# Side-chain requirements of a minibinder against rice HCF164

A tyrosine, offering both an aromatic ring and a hydroxyl group, stood out in the site examined on the thioredoxin domain of HCF164, a chloroplastic thioredoxin-like protein from Oryza sativa subsp. japonica. It lay in a helix, and the site also included strands and loops bearing a mixture of hydrophobic and charged residues.

Target sequence: SSASQDAGNPTFPNKDLSRRIALASTIGAVGLFAYQRLDFGGVSLKDLAANATPYEEALSNGKPTVVEFYADWCEVCRELAPDVYKVEQQYKDRVNFVMLNVDNTKWEQELDEFGVEGIPHFAFLDKEGNEEGNVVGRLPKQYFLDNVVALAS

Starting sequence of the 70-residue minibinder: MDFHKNKGKGKELIARHIIENDEATFEINVYRKKDGSFAAYAYNKDEERYPLKAQFKSLEMVERFVREYQ

Predicted starting complex, target first:
Amino acid sequence: SSASQDAGNPTFPNKDLSRRIALASTIGAVGLFAYQRLDFGGVSLKDLAANATPYEEALSNGKPTVVEFYADWCEVCRELAPDVYKVEQQYKDRVNFVMLNVDNTKWEQELDEFGVEGIPHFAFLDKEGNEEGNVVGRLPKQYFLDNVVALAS
Amino acid sequence: MDFHKNKGKGKELIARHIIENDEATFEINVYRKKDGSFAAYAYNKDEERYPLKAQFKSLEMVERFVREYQ
Repeated sequence: SSASQDAGNPTFPNKDLSRRIALASTIGAVGLFAYQRLDFGGVSLKDLAANATPYEEALSNGKPTVVEFYADWCEVCRELAPDVYKVEQQYKDRVNFVMLNVDNTKWEQELDEFGVEGIPHFAFLDKEGNEEGNVVGRLPKQYFLDNVVALAS
Repeated sequence: MDFHKNKGKGKELIARHIIENDEATFEINVYRKKDGSFAAYAYNKDEERYPLKAQFKSLEMVERFVREYQ
């Protein structure tokens, strides 16, 4: 039989080494906790919604658009908010970021049109308003960024 | 092991990616839908209880979703 000595280490094994999670959650001190909240706690779902472009404006200003369907009770939505905000700060001049609360009956037709069946639901619209795609659930930050970059290019 | 039953209704499975490491196993199933667009469903057996779903007109964008788990 042929030899099985093919030492297959062609792939850089960064996934195991890069999964180091710095458990700096020594949240015993108020100052450290407040610092961590300033890094993330300056950004809540409410903050994102207040900073968001109104939906009707986004449809008419010629820019591509990311629409996030969310709810105040959505834990995953709250968890992602700091990462969404960071990307928004980077791309708000080129991409609209819209937040639609699924509990607001004003948006019931949009929920049907976009096919929203779970949250968070991110829809990616080009500058003509055509949906390029969507992602539902706990998406990786890098994937969100990559999709926004694709929209902005 | 068969995860994600009923995912083939109205769509064609065109790829299955199983990504396994010491910490987690990810299964990503890619479907072609009847309208010509693509969907990927990602399942993290060890951490995530409900699927992560991506749908795009382009297979390239769906394959980028798969790449993020490798």

All structures and effects on binding described here were computed predictions, and none was measured. At each step, one or more replacements were made in the best design so far, called the baseline, and the variant was ranked against it.

## The binder's fourth strand and a loop

Step 1 made the replacement F56A in the binder's fourth strand, and predicted binding stayed about the same. Neither the starting design nor the variant could be placed reliably on the target, so the comparison said little about the value of the aromatic ring.

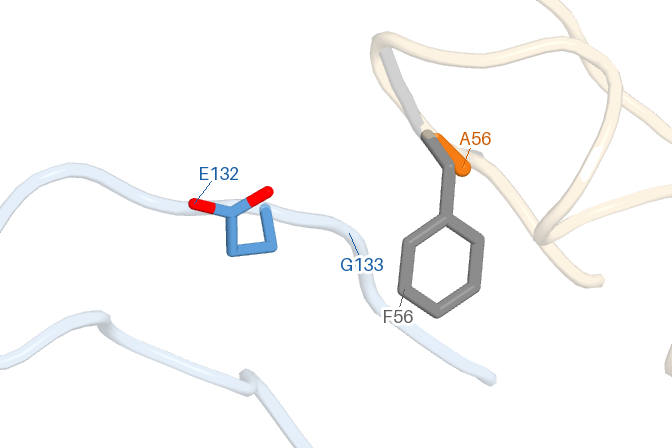
F56A with the old binder laid onto the new pose, showing the old side chain in gray, the new one in orange, and target Glu132 and Gly133 in blue. The close-ups each come from a single predicted structure, whose polar contacts are dashed; only those that persist from model to model count as bonds in the text.

Step 2, E23I in a binder loop, left the modelled interaction essentially unchanged. With a hydrophobic side chain in place of an acidic one, the binder's position was still uncertain, and the starting design remained the baseline.

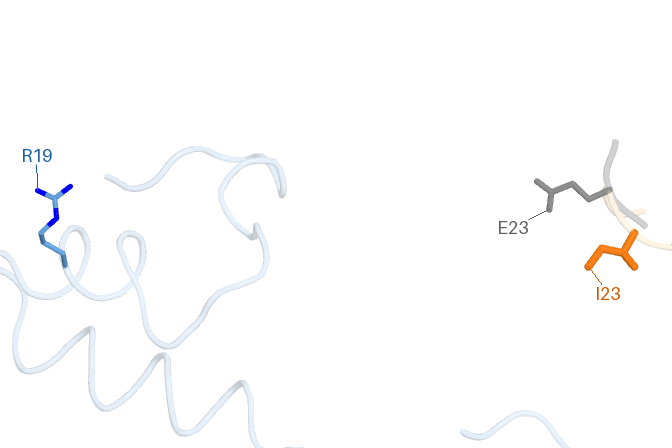
E23I, drawn with target Arg19.

With P51T in the fourth strand, the variant of step 3 was predicted to bind far more tightly. The binder now had a defined pose, in which the backbone of its Thr51 hydrogen-bonded to the backbone of target Arg138. Proline lacks an amide hydrogen and restricts the main chain, whereas threonine suits an extended strand, so the replacement probably allowed this segment to pair with the target. P51T was carried forward.

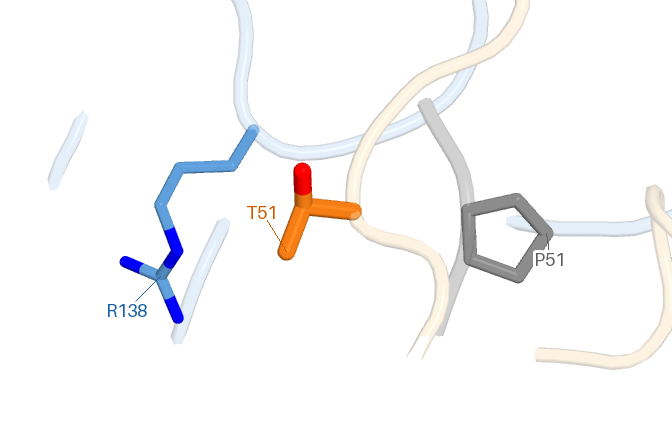
P51T, drawn with target Arg138.

## The surface around target Val135 and Tyr143

Step 4 applied F56A to the new baseline, and the modelled interaction became weaker. Binder Phe56 had rested against target Phe124, Glu132, Gly133, Val135, Tyr143 and Asn147, spanning the strands and the helix, while alanine only grazed Glu132 and Gly133. Binder Ala54 gained contact with target Val135, and binder Met61 with Phe124 and Glu132, but this apparently did not make up for the ring. Phenylalanine stayed.

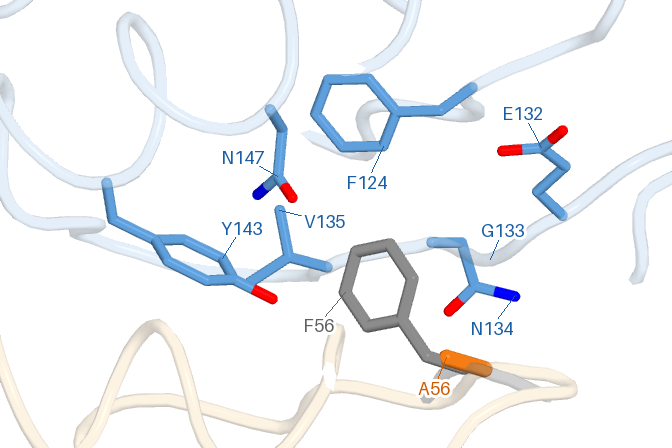
F56A among target Phe124, Glu132, Gly133, Asn134, Val135, Tyr143 and Asn147.

In step 5, R64N in the binder's helix gave a design predicted to bind more weakly. Arginine had lain against target Tyr143, which the shorter asparagine scarcely reached. The long arginine side chain can cover part of an aromatic ring, and losing that cover was a plausible cause. The replacement was not kept.

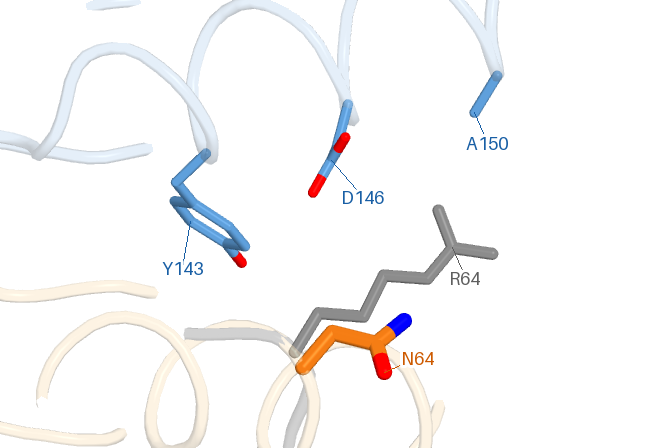
R64N beside target Tyr143, Asp146 and Ala150.

Step 6 introduced L52A in the fourth strand, and the modelled interaction grew much stronger. Leucine had pressed against target Val135, Arg138 and Leu139, whereas alanine made only glancing contact with the stretch from Val136 to Leu139. New contacts appeared elsewhere, as binder Phe56, Arg64 and Phe65 met target Asn134, Asp146 and Pro140, respectively. The leucine may therefore have acted as a wedge, whose removal let the strand and helix settle onto the target. L52A joined P51T in the baseline.

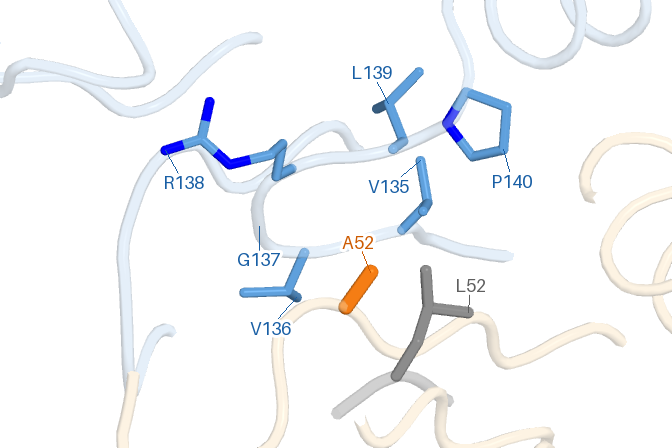
L52A alongside the target segment from Val135 to Pro140.

Step 7 combined K5D in a loop, Q55I in the fourth strand and F65K in the helix, and predicted binding was far weaker. The variant no longer had a reliable placement. In the baseline, binder Gln55 had hydrogen-bonded to target Asn134, both between backbones and through a side chain, and binder Phe65 had covered target Pro140 and Tyr143; binder Lys5 had no persistent partner. Isoleucine lacks a polar group, and lysine would bring a charge to a largely nonpolar patch. Either could have mattered, but the effects were not separated, and all the replacements were discarded.

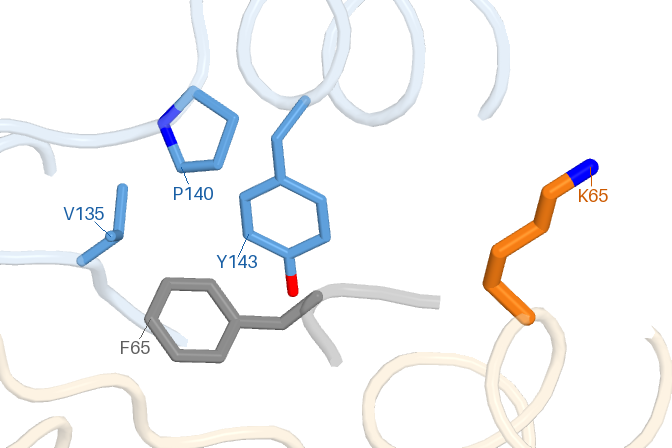
F65K near target Val135, Pro140 and Tyr143, with the variant laid onto the earlier design's pose.

Step 8, F56L, made the modelled interaction much weaker. Phenylalanine had fitted against target Phe124, Glu132, Gly133, Asn134, Tyr143 and Asn147, while leucine merely brushed Glu132 to Asn134 and Tyr143. Binder Ala54 also lost its packing with target Tyr143, and hydrogen bonds from binder Gln55 to Asn134 and from the backbone of binder Met61 to Tyr143 disappeared. A new salt bridge between binder Lys53 and target Glu117, with added packing by binder Gln55 and Lys57, seemed insufficient compensation. The baseline was retained.

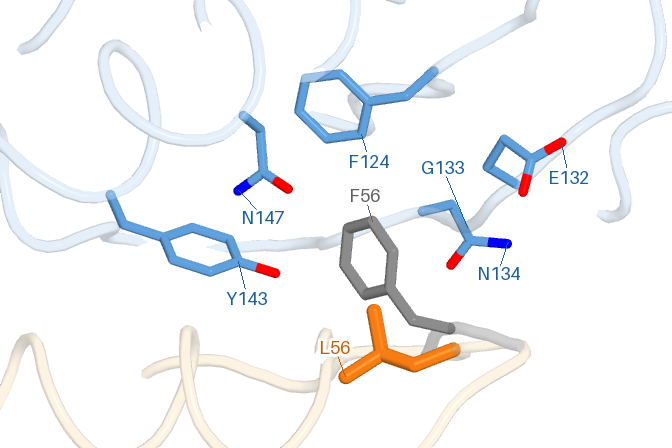
F56L among target Phe124, Glu132, Gly133, Asn134, Tyr143 and Asn147.

When step 9 placed F56A in this same baseline, predicted binding hardly changed. Alanine again gave up the ring's contacts and only skimmed target Glu132 and Gly133, and binder Arg64 parted from target Asp146. The binder's N-terminus, however, became engaged: Met1 met target Val116 and Glu117, and binder Asp2 formed a main-chain hydrogen bond with Glu117. Compared with step 4, this suggested that the ring had become dispensable once binder position 52 was small. Size alone could not explain why alanine fared better than leucine, whose branched shape may have disturbed its neighbours. The baseline kept Phe56.

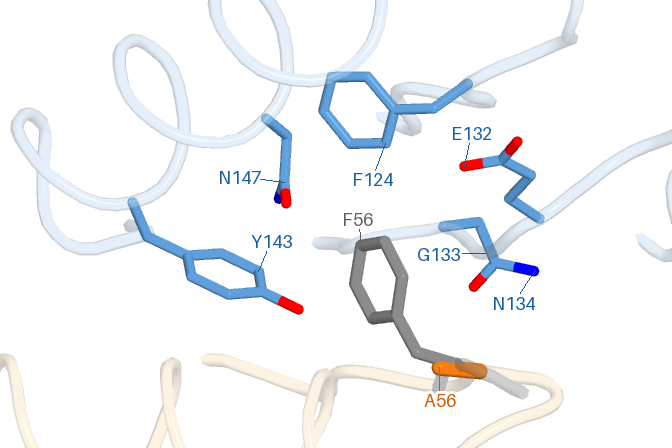
F56A, shown with target Phe124, Glu132 to Asn134, Tyr143 and Asn147.

Step 10 brought together N29D in the second strand, F56A in the fourth and E68S in the helix, and the design was predicted to bind more tightly. Binder position 29 made no lasting target contact in either form, and Ala56 again lay only lightly against target Glu132 and Gly133. Binder Glu68 had contacted target Pro140, Gln142 and Tyr143 while holding its negative charge close to that of Asp146; serine preserved the packing without the charge. Elsewhere, binder Phe3 met target Glu117 and binder Lys53 formed a salt bridge with it. Binder Met61 exchanged contact with target Asn147 for Phe124, and binder Phe65 left Pro140.

Because F56A alone had been neutral, relief of charge repulsion was a reasonable explanation, although E68S was never isolated and N29D or the combination could have contributed. All three replacements entered the baseline.

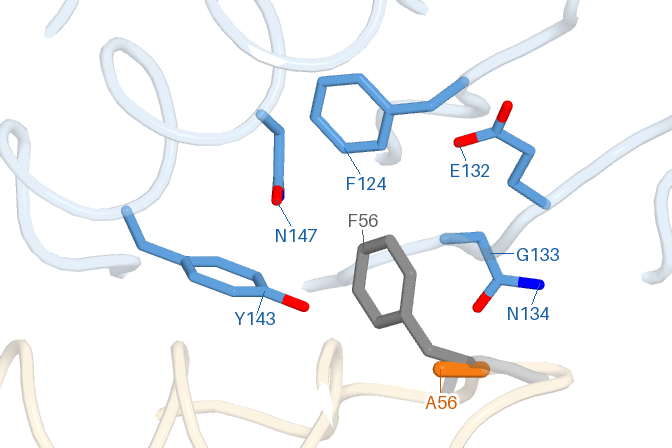
The F56A replacement of step 10, with target Phe124, Glu132 to Asn134, Tyr143 and Asn147.

## The binder's N-terminus, helix and adjoining strand

In step 11, D2S in the N-terminal loop had no appreciable effect on the modelled interaction. Aspartate and serine each made only marginal contact with target Glu117, so there was probably little repulsion to relieve. Aspartate was retained.

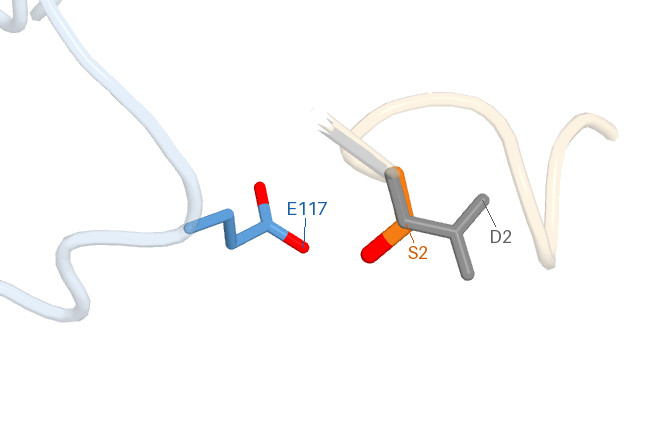
D2S next to target Glu117.

Step 12 joined A54T in the fourth strand to F65A and S68I in the helix, and weaker binding was predicted. Binder Ala54 had contacted both target Val135 and Tyr143, but threonine kept only Tyr143. Binder Ala65 still reached that tyrosine, and binder Ile68 had the same partners as serine: Pro140, Gln142 and Tyr143. Binder Met1 and Phe3 lost their packing with target Gly137 and Glu117, respectively, while binder Lys53 gained contact with Val136. Crowding at position 54 or reduced hydrophobic surface at 65 might have been responsible, though neither was tested alone. The set was not adopted.

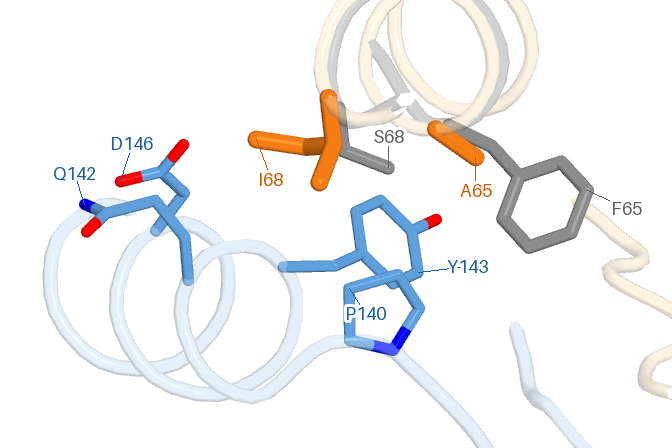
S68I and F65A near target Pro140, Gln142, Tyr143 and Asp146, with the old binder laid onto the new pose.

Step 13 made the replacement M1N at the binder's N-terminus, and predicted affinity remained similar. Methionine had leaned on target Ile119 and Gly137, whereas asparagine contacted Gly118 and hydrogen-bonded to the backbone of Ile119. This target loop seemed to accept a polar interaction in exchange for a hydrophobic one. The baseline kept methionine.

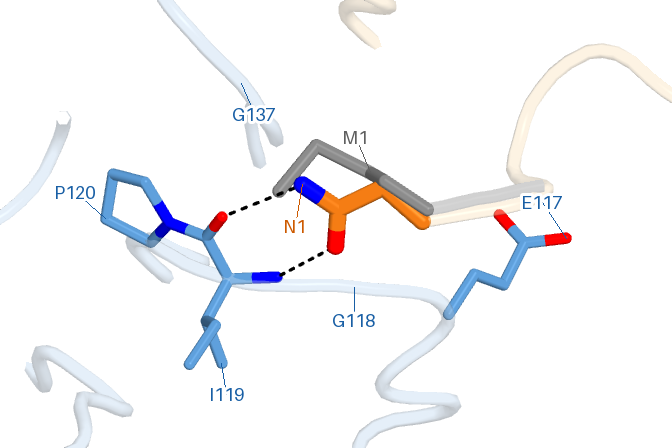
M1N with target Glu117, Gly118, Ile119, Pro120 and Gly137.

After R64Y in the helix, at step 14, the modelled interaction was about as strong as before. The new tyrosine maintained contact with target Tyr143 but lacked arginine's packing with Asp146 and hydrogen bond to Asn147. Among other shifts, binder Lys57 traded a hydrogen bond to the backbone of target Glu131 for a salt bridge with Glu132, and binder Met61 moved from target Phe124 to Asn147. Together with step 5, this suggested that reaching Tyr143 mattered more at position 64 than carrying a positive charge. Arginine stayed in place.

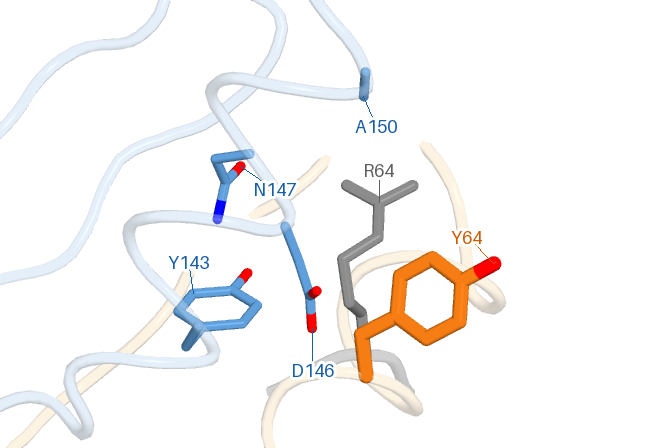
R64Y beside target Tyr143, Asp146, Asn147 and Ala150.

Step 15 combined A52G and A54L in the fourth strand with S68P in the helix, and the variant was predicted to bind more weakly. Glycine lost alanine's faint contacts with target Arg138 and Leu139. Despite its size, binder Leu54 only grazed target Asn134, Val135 and Tyr143, where alanine had fitted against the latter pair. Binder Pro68 kept serine's partners. Binder Phe65 gained contact with target Val135, but binder Met1 left Gly137, and the backbone of binder Met61 lost its hydrogen bond to Tyr143. A poor fit of leucine, the flexibility of glycine or strain from proline in a helix could each have contributed. None was carried forward.

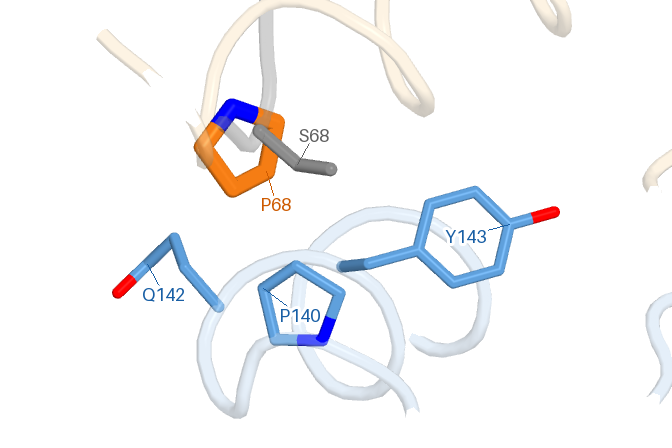
S68P facing target Pro140, Gln142 and Tyr143.

In step 16, A56K in the fourth strand accompanied F65W and S68W in the helix, and the modelled interaction became far weaker. Locally, contacts were added: binder Lys56 hydrogen-bonded to target Tyr143 and Asn147, and target Asp146 gained packing and a hydrogen bond from binder Trp68 and a salt bridge from binder Arg64. Binder Trp65 remained against Tyr143. However, binder Ala54 lost contact with target Val135 and Tyr143, and the main-chain hydrogen bond between binder Lys57 and target Glu132 broke. The larger side chains may together have lifted the strand from the target, although no single one could be blamed. The baseline was unchanged.

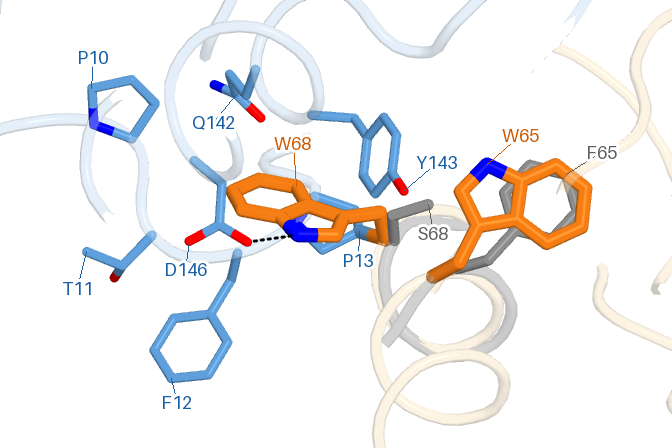
S68W and F65W with target Pro10 to Pro13, Gln142, Tyr143 and Asp146, with the old binder laid onto the new pose.

## The interface as a whole

The best design overall came from step 10. It carried N29D, P51T, L52A, F56A and E68S, had a confidently modelled interface, and was predicted to bind far more tightly than the starting design.

Final sequence: MDFHKNKGKGKELIARHIIENDEATFEIDVYRKKDGSFAAYAYNKDEERYTAKAQAKSLEMVERFVRSYQ

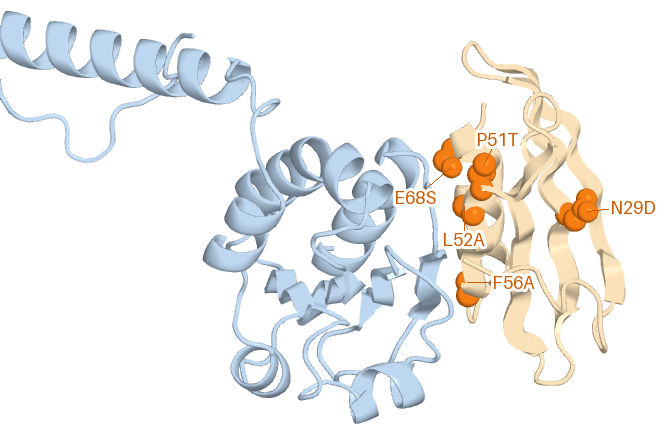
The whole final complex, with the target in pale blue, the binder in pale orange and the side chains that differ from the start as orange spheres.

The predictions favored a binder that paired a strand with the target's main chain. Binder Thr51, Lys53, Gln55 and Lys57 made backbone hydrogen bonds with target Arg138, Val136, Asn134 and Glu132, respectively, supported by a salt bridge from Lys53 to target Glu117. This arrangement fared best with a strand-compatible residue such as threonine at binder position 51 and alanine at 52. Alanine also appeared suitable at 54, although alternatives were tried only in combination. With Ala52 present, position 56 accepted phenylalanine or alanine, but not leucine.

Target Tyr143 was the focus of side-chain contact, approached by binder Ala54 and by Met61, Arg64, Phe65 and Ser68 of the helix, while binder Tyr69 covered target Pro140. Here the predictions favored a long or aromatic side chain at 64 and, on the less direct evidence of combined replacements, phenylalanine at 65 and a small, uncharged residue at 68. Binder positions 1 and 2 tolerated the changes tried. The predictions argued against proline in the pairing strand and leucine at 52 or 56 and, more tentatively, against a negative charge near target Asp146 and added bulk that gained side-chain contacts at the expense of the strand's fit.